Client: The target is a DUF1854 domain-containing protein: MMVARREVWAQDQSLRLYRNGRGELEAEKNRETIGKVRLVLTFPVTKPEGYVSVRSALDQEVHFILSLDELDKKSQSAAREELQRSYLIPEILKIMGIKRRGRNWLWEVETTYGRISFRIDQPQESIDFLSENDYTIKDTEGRRYVLRDVTRLDKQSKLYWNKIN

The starting minibinder is: SEAEKYIARFVISLYEKDPDAVIKTLKEILEEEKESLEKVKAEGDEEAAQILEAHIKFIDYLFEKYGDNLEEIVKAVKDLVR

Here is the predicted structure of the unmutated complex.
């Protein structure tokens, strides 16, 4: 029977990341609560798990992570999950609804990552032409979605798209 | 630019943890991003291409202006994020 190797503790034990009861990412640093944080990649294309800026609700960098492997395992899992949500660009496959909600437009869509709801502020500034018939949409939280070839959308999705575009 | 500030922060943080790795790591990242840029352009991923182009431009600028002089590069990026 092989003896389990000792776990190598991450050198950066000052930071803990966890998801609260509302599903939001929170941080604790040096045993002090920071609260809700965002993760921002420096090199999102080539280094998706390194050089991560941890930013507070006030958009101030409270910590800088060189590699997720430096964190404890629970924090690594929370960080990877959050980065997947922020940086994997869901492709919109079907538009289930677009409704005006106060100052925003609520989109309900089916994507490569399942059904998602998001809000946009101003369609003119939130929807960008990408190429040919492809568009990107940026929601109020800065997350991005892609519509590939709007001419291939189903009939109902085209009706929603044409109303907003 | 936001890309410049992110790269500046990266340089400062890496310098504090492993100063001997900064120049080597910047050169490795630059090389990787130039290779990736050709791939993402061929795939038509314009958003990724813009990110890579901004990084490459700034890292090239740092080496063009300061050479491999770690202390001058660190001073310059600290001034940028101030």
């Amino acid at each position: 029977m092989m003896v389990a190797r000792r776990e190598v503790w991450a050198q950066d034990q000052s930071l803990r990341l966890y998801r609260n009861g509302r599903g939001e990412l929170e941080a604790e640093k040096n045993r002090e609560t920071i609260g809700k944080v965002r993760l921002v990649l420096t090199f999102p294309v080539t280094k998706p798990e390194g050089y991560v800026s941890v930013r507070s609700a006030l958009d101030q960098e409270v910590h800088f992570i060189l590699s997720l492997d430096e964190l404890d395992k629970k924090s690594q899992s929370a960080a990877r999950e959050e980065l997947q949500r922020s940086y994997l660009i869901p492709e919109i496959l079907k538009i289930m609804g677009i409704k005006r909600r106060g100052r925003n437009w609520l989109w309900e869509v089916e994507t490569t990552y399942g059904r998602i709801s998001f809000r946009i502020d101003q369609p003119q500034e939130s929807i960008d032409f990408l190429s040919e018939n492809d568009y990107t949409i940026k929601d109020t939280e800065g997350r991005r979605y892609v519509l590939r070839d709007v001419t291939r959308l189903d009939k109902q999705s085209k009706l929603y798209w044409n109303k907003i575009n | 630019s936001e890309a410049e500030k992110y790269i500046a922060r990266f340089v400062i943080s890496l310098y504090e943890k492993d100063p001997d790795a900064v120049i080597k790591t910047l050169k490795e990242i630059l090389e990787e991003e130039k290779e990736s840029l050709e791939k993402v352009k061929a795939e038509g991923d314009e958003e990724a291409a813009q990110i890579l182009e901004a990084h490459i431009k700034f890292i090239d600028y740092l080496f063009e202006k300061y050479g491999d002089n770690l202390e001058e590069i660190v001073k310059a990026v600290k001034d940028l994020v101030r």

Consultant: All structures and binding effects discussed here are predicted by computation, not measured in a laboratory.

Client: The first variant changes the binder from F to M at position 10 and K to R at position 17. F10 rests against target T42, F43, Y51 and F64, while K17 touches target L66 and forms a salt bridge with E70. What happens?

Consultant: Predicted binding is stronger, so this becomes the incumbent, the design that further replacements build on. Both residues keep their partners, and R17 adds a hydrogen bond to the target's F64 backbone. Binder L14, T25 and E33 gain contacts with target L66, Y51 and T46, respectively. Methionine's flexibility and arginine's extra hydrogen bond donors may both help, but neither is tested alone.

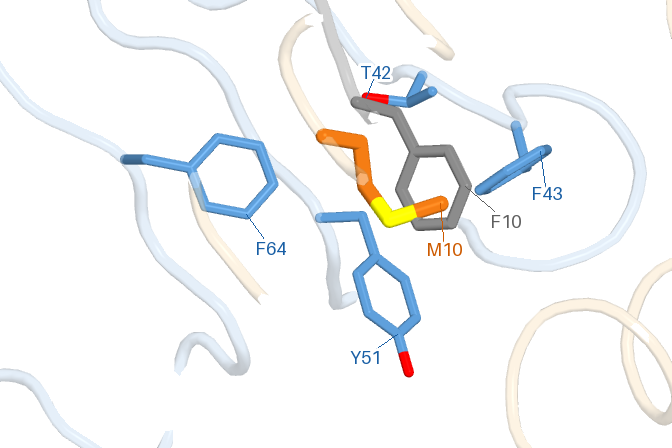
F to M at position 10, with the old side chain gray, the new one orange, and target T42, F43, Y51 and F64 blue. The close-ups each come from a single predicted structure, whose polar contacts are dashed; a bond that most other predictions lack is treated as absent in the text.

Client: What about A to E at position 21, where alanine only grazes target R5?

Consultant: Predicted binding is about the same, and the incumbent stays. The glutamate finds no lasting partner on the target, so its charge probably goes unused.

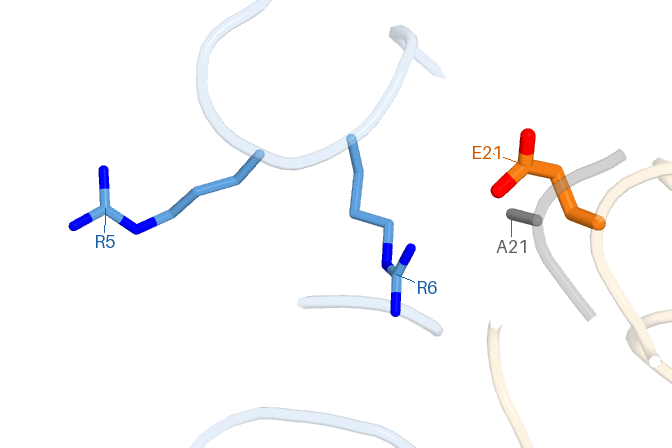
A to E at position 21, with target R5 and R6.

Client: Take E to W at position 32 with L to Y at position 52. E32 forms a salt bridge with target K47, and L52 sits against target V45.

Consultant: The pair is computed to be strongly unfavorable and is dropped. No reliable bound arrangement emerges, so the new contacts are unknown. Either large ring might crowd this target loop.

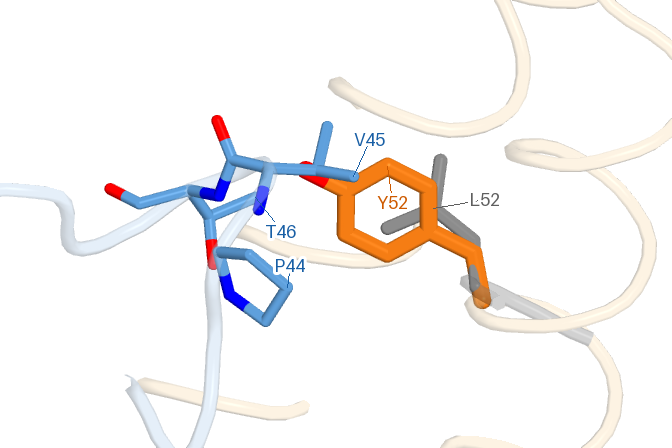
L to Y at position 52, overlaid on the incumbent's pose, with target P44, V45 and T46.

Client: And S to M at position 13? The serine lies against target F64.

Consultant: Predicted binding hardly changes, so serine stays. Methionine also touches target F64. Binder Y6 gains target S53, but binder L14 and T25 lose target L66 and Y51, and these shifts may cancel out.

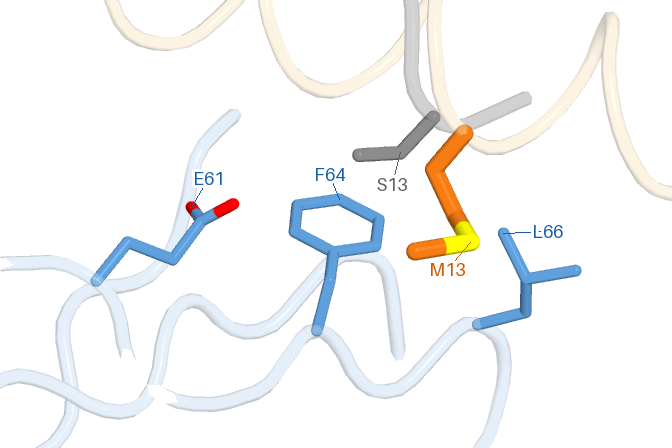
S to M at position 13, with target E61, F64 and L66.

Client: How about Y to W at position 6 with H to F at position 55? Y6 touches target V40 and R55. H55 touches target F43 and hydrogen bonds to the T42 backbone.

Consultant: This is a far poorer predicted binder, and the incumbent stands. W6 meets target V40 and T42, F55 meets target T42 and F43, and binder I51 loses target P44. Phenylalanine cannot make histidine's hydrogen bond, which may matter, though the tryptophan could also be responsible.

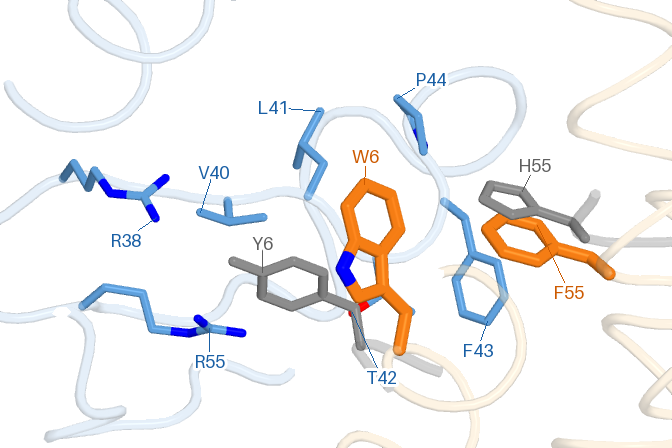
Y to W at position 6 and H to F at position 55, with target V40, T42, F43, P44 and R55.

Client: Consider E to V at position 33 with L to Y at position 52. E33 touches and hydrogen bonds to target T46, and L52 contacts target V45.

Consultant: Predicted binding is much weaker, with no dependable placement of the binder, so neither is kept. Both variants with tyrosine at 52 fare badly, suggesting limited room there. However, each carries a second replacement, and here valine gives up a hydrogen bonding group.

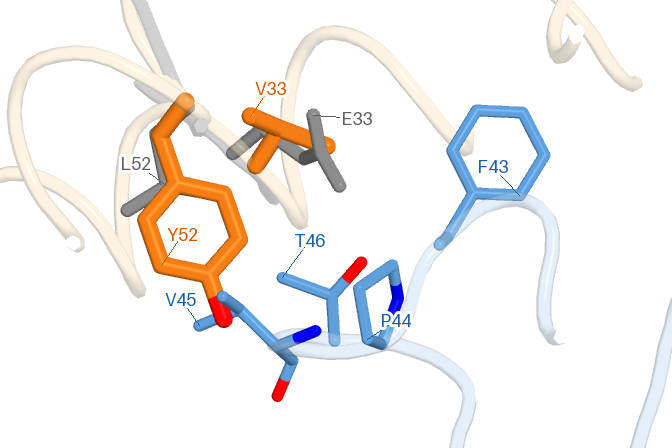
E to V at position 33 and L to Y at position 52, overlaid on the incumbent's pose, with target F43, P44, V45 and T46.

Client: What of E to D at position 33 alone, at that same contact with target T46?

Consultant: It is computed to be unfavorable, and glutamate stays. Aspartate keeps the hydrogen bond but no longer nestles against T46, and binder H55 loses its bond to the target's T42 backbone. Glutamate's extra carbon probably lets it bond and pack at once.

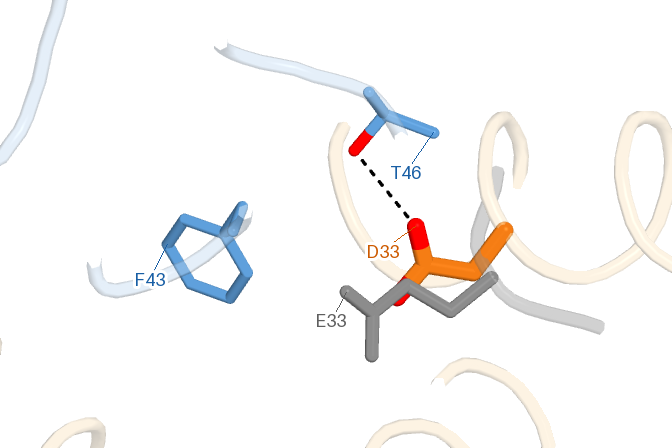
E to D at position 33, with target F43 and T46.

Client: And M to L at position 10? Methionine lies among target T42, F43, Y51 and F64.

Consultant: Predicted binding is far weaker, so methionine remains. Leucine keeps the aromatic neighbors but misses T42. It is similarly hydrophobic, so its branched shape is the likelier problem.

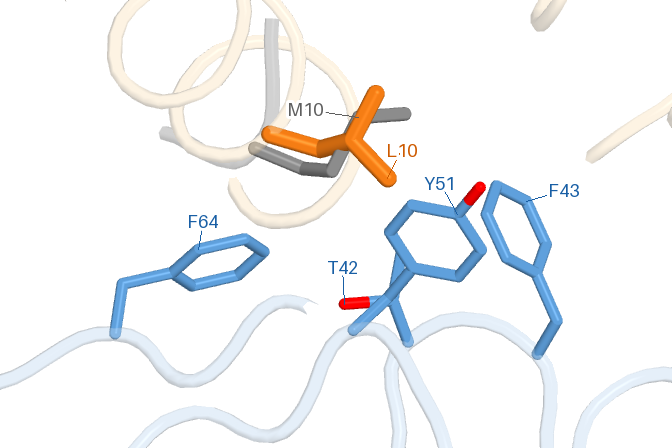
M to L at position 10, with target T42, F43, Y51 and F64.

Client: Next is I to A at position 29 with E to P at position 33. I29 contacts target F43 and Y51, and E33 bonds to target T46.

Consultant: The variant is a much poorer predicted binder and is set aside. Its position on the target is uncertain. Alanine removes hydrophobic bulk and proline may distort the binder's second helix, so either could account for the loss.

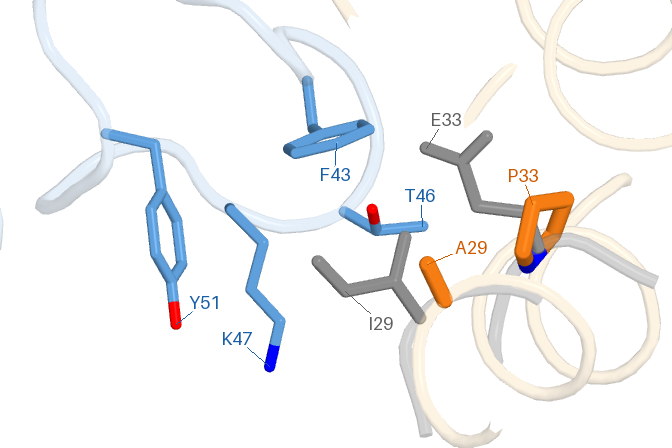
I to A at position 29 and E to P at position 33, overlaid on the incumbent's pose, with target F43, T46, K47 and Y51.

Client: What about M to W at position 10 with H to Y at position 55? M10 touches target T42, F43, Y51 and F64, while H55 touches target F43 and bonds to the T42 backbone.

Consultant: Together they are computed to be unfavorable, and the incumbent holds. Both rings retain those contacts, but binder Y6, I7 and L14 lose target R55, F43 and L66, respectively. The added bulk may nudge the first helix away.

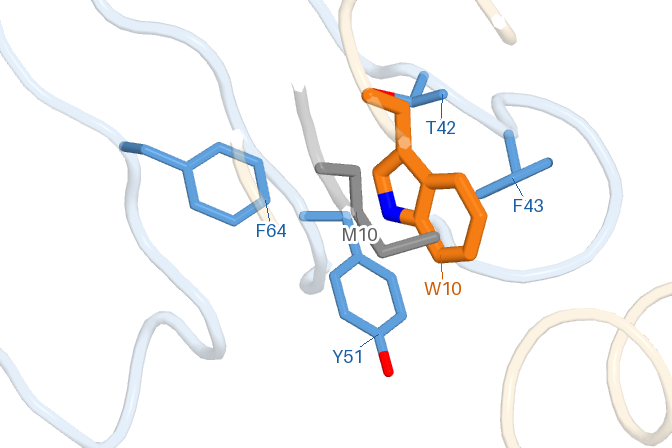
M to W at position 10, with target T42, F43, Y51 and F64.

Client: How does S to N at position 13 fare, where serine touches target F64?

Consultant: This is a better predicted binder and becomes the incumbent, carrying M10, N13 and R17. Asparagine stays against target F64 and adds a hydrogen bond to E61. Binder K5 gains a salt bridge with target D59, though it also nears the positive target R55. The amide's bond, which neither serine nor methionine makes, plausibly explains the gain.

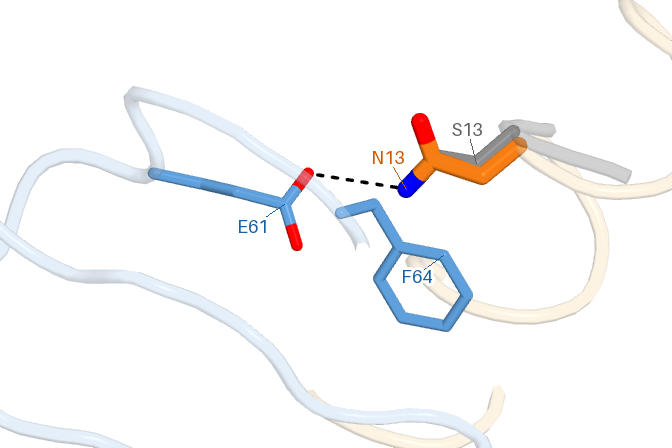
S to N at position 13, with target E61 and F64.

Client: Take E to D at position 47 with A to Y at position 48. E47 pairs with target R144, and A48 just brushes target V45.

Consultant: The computed effect is about neutral, and neither is adopted. D47 forms its salt bridge with target R143 instead, and Y48 leans on target V45. This part of the interface seems adaptable.

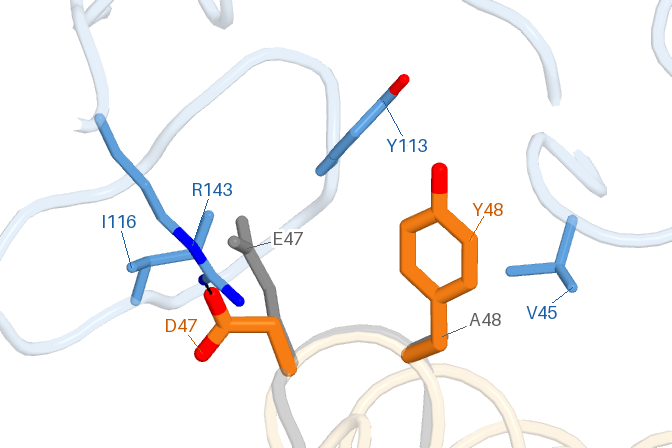
E to D at position 47 and A to Y at position 48, with the old binder overlaid on the new pose beside target V45, Y113, I116 and R143.

Client: And E to Q at position 32 with I to N at position 59? E32 has its salt bridge to target K47, while I59 has no consistent target contact.

Consultant: Predicted binding is weaker, so both are dropped. Q32 hydrogen bonds to target K47. Binder M10, off target T42 in this incumbent, regains it, while binder I7 loses it and binder K5 leaves target D59 and R55. The lost charge could matter, or a polar residue at 59 could disturb the binder's own packing.

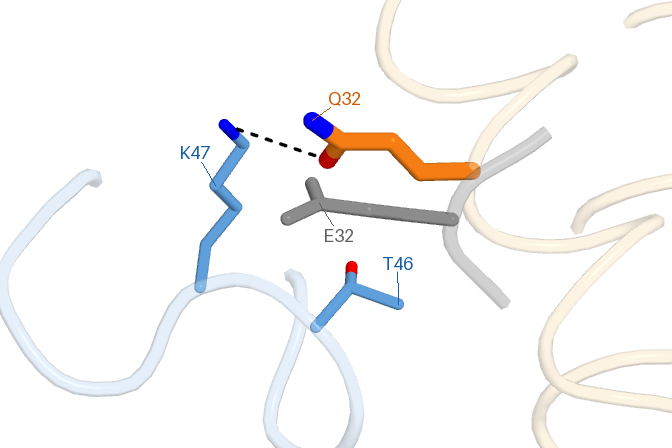
E to Q at position 32, with target T46 and K47.

Client: What does E to A at position 32 do alone, given that salt bridge to target K47?

Consultant: Predicted binding is essentially unchanged, and the incumbent stays. Alanine only skims target T46, so the salt bridge appears dispensable. That casts suspicion on asparagine at 59 in the previous variant, without proving it responsible.

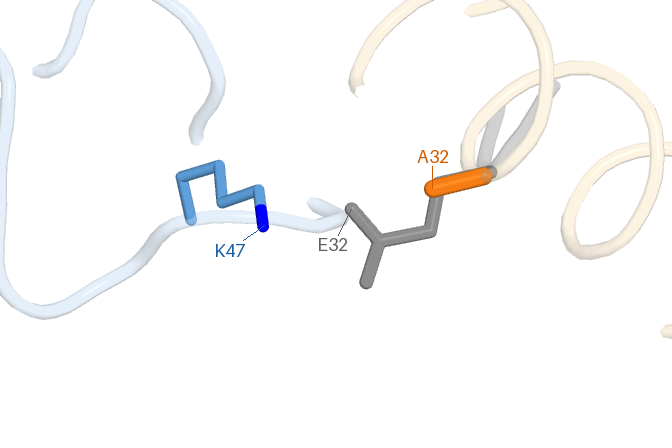
E to A at position 32, with target K47.

Client: How about M to L at position 10 in this incumbent, where methionine touches target F43, Y51 and F64?

Consultant: Leucine again gives a poorer predicted binder and is not kept. It reaches all those residues plus target T42, so missing T42 cannot explain both leucine results. Binder I7 loses target T42, and binder K5 moves away from target D59 and R55. Side chain shape remains the likelier cause.

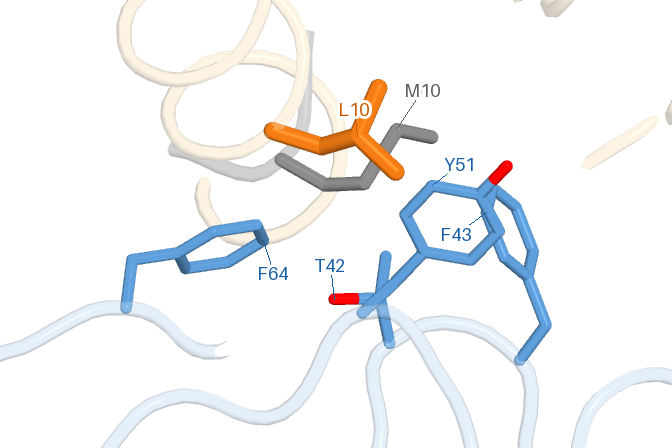
M to L at position 10, with target T42, F43, Y51 and F64.

Client: Consider I to Y at position 7 with I to V at position 29. I7 touches target T42 and F43, and I29 also meets F43.

Consultant: The pair is computed to be highly unfavorable and is discarded. There is no trustworthy complex to inspect. Enlarging one side chain and shrinking the other may spoil the fit around target F43.

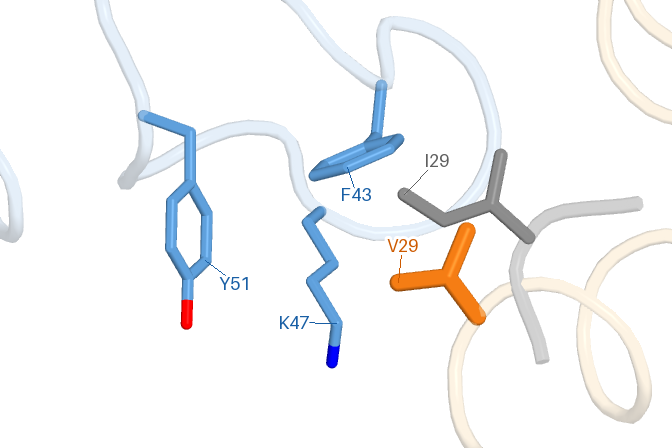
I to V at position 29, with target F43, K47 and Y51.

Client: And I to F at position 59, where isoleucine has no regular target partner?

Consultant: Predicted binding stays about level, so isoleucine remains. Phenylalanine reaches target F43, binder Y6 bonds to target R38, and binder A48 meets target V45. Meanwhile, binder L14 trades target L66 for Y51, and binder K5 leaves target D59 and R55. Gains and losses may balance.

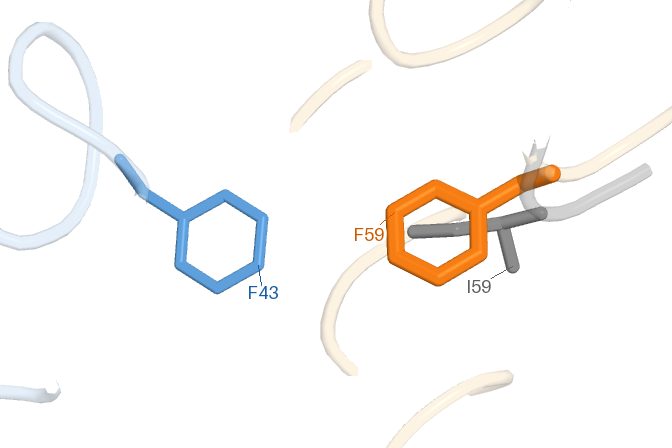
I to F at position 59, with target F43.

Client: What about E to Y at position 33 with E to W at position 43? Binder E33 touches and bonds to target T46, while binder E43 has no persistent target contact.

Consultant: Predicted binding is much weaker, with no convincing bound structure, and the incumbent stands. A bulky ring beside target T46 is the more obvious suspect, but the tryptophan cannot be excluded.

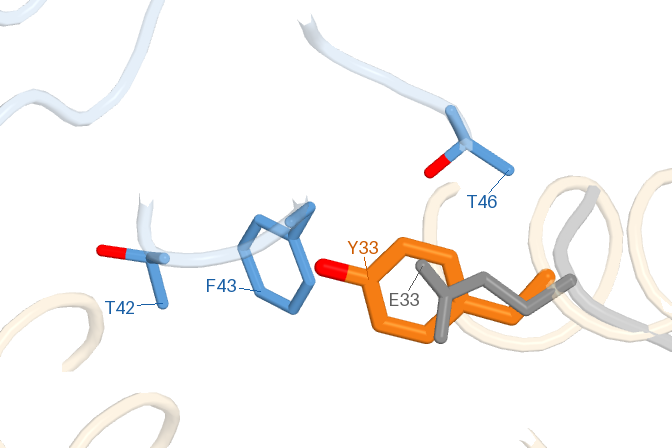
E to Y at position 33, overlaid on the incumbent's pose, with target T42, F43 and T46.

Client: Which design is best overall?

Consultant: The incumbent, with F to M at position 10, S to N at position 13 and K to R at position 17. It is a far better predicted binder than the starting design, and its interface is modelled with confidence. Its sequence is: SEAEKYIARMVINLYERDPDAVIKTLKEILEEEKESLEKVKAEGDEEAAQILEAHIKFIDYLFEKYGDNLEEIVKAVKDLVR

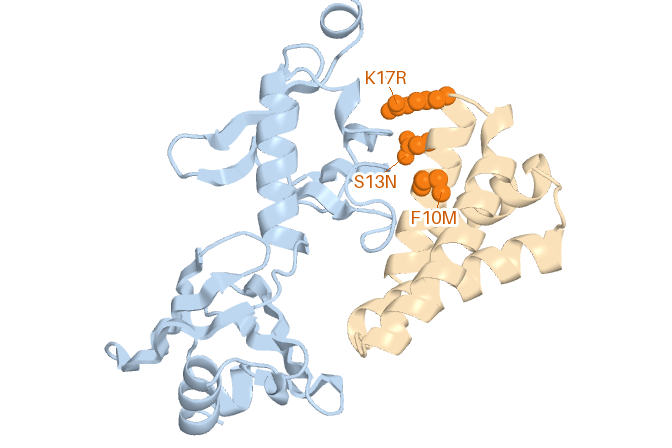
The final complex, with the target pale blue, the binder pale orange, and side chains that differ from the start as orange spheres.

Client: What does this target want from a binder?

Consultant: The predictions favor closely fitted hydrophobic packing around target F43, Y51 and F64. Flexible methionine at binder position 10 spans that patch, and binder I7, I29 and H55 surround F43. Binder I51 and L52 cover target P44 and V45. Support for keeping positions 7, 29, 52 and 55 comes from their contacts and from paired replacements only.

Around that patch, the predictions favor polar side chains with enough reach: asparagine at 13 for target E61, glutamate at 33 for target T46, and probably arginine at 17 for target E70 and the F64 backbone. Binder positions 21, 32, 47 and 48 tolerate some change without benefit, and 59 accepts another hydrophobic residue.

They disfavor leucine at 10 and the shorter aspartate at 33. Less certainly, they argue against larger rings at 6, 7, 10 or 52, replacing histidine at 55, shrinking 29, proline in the second helix, and a polar residue at 59.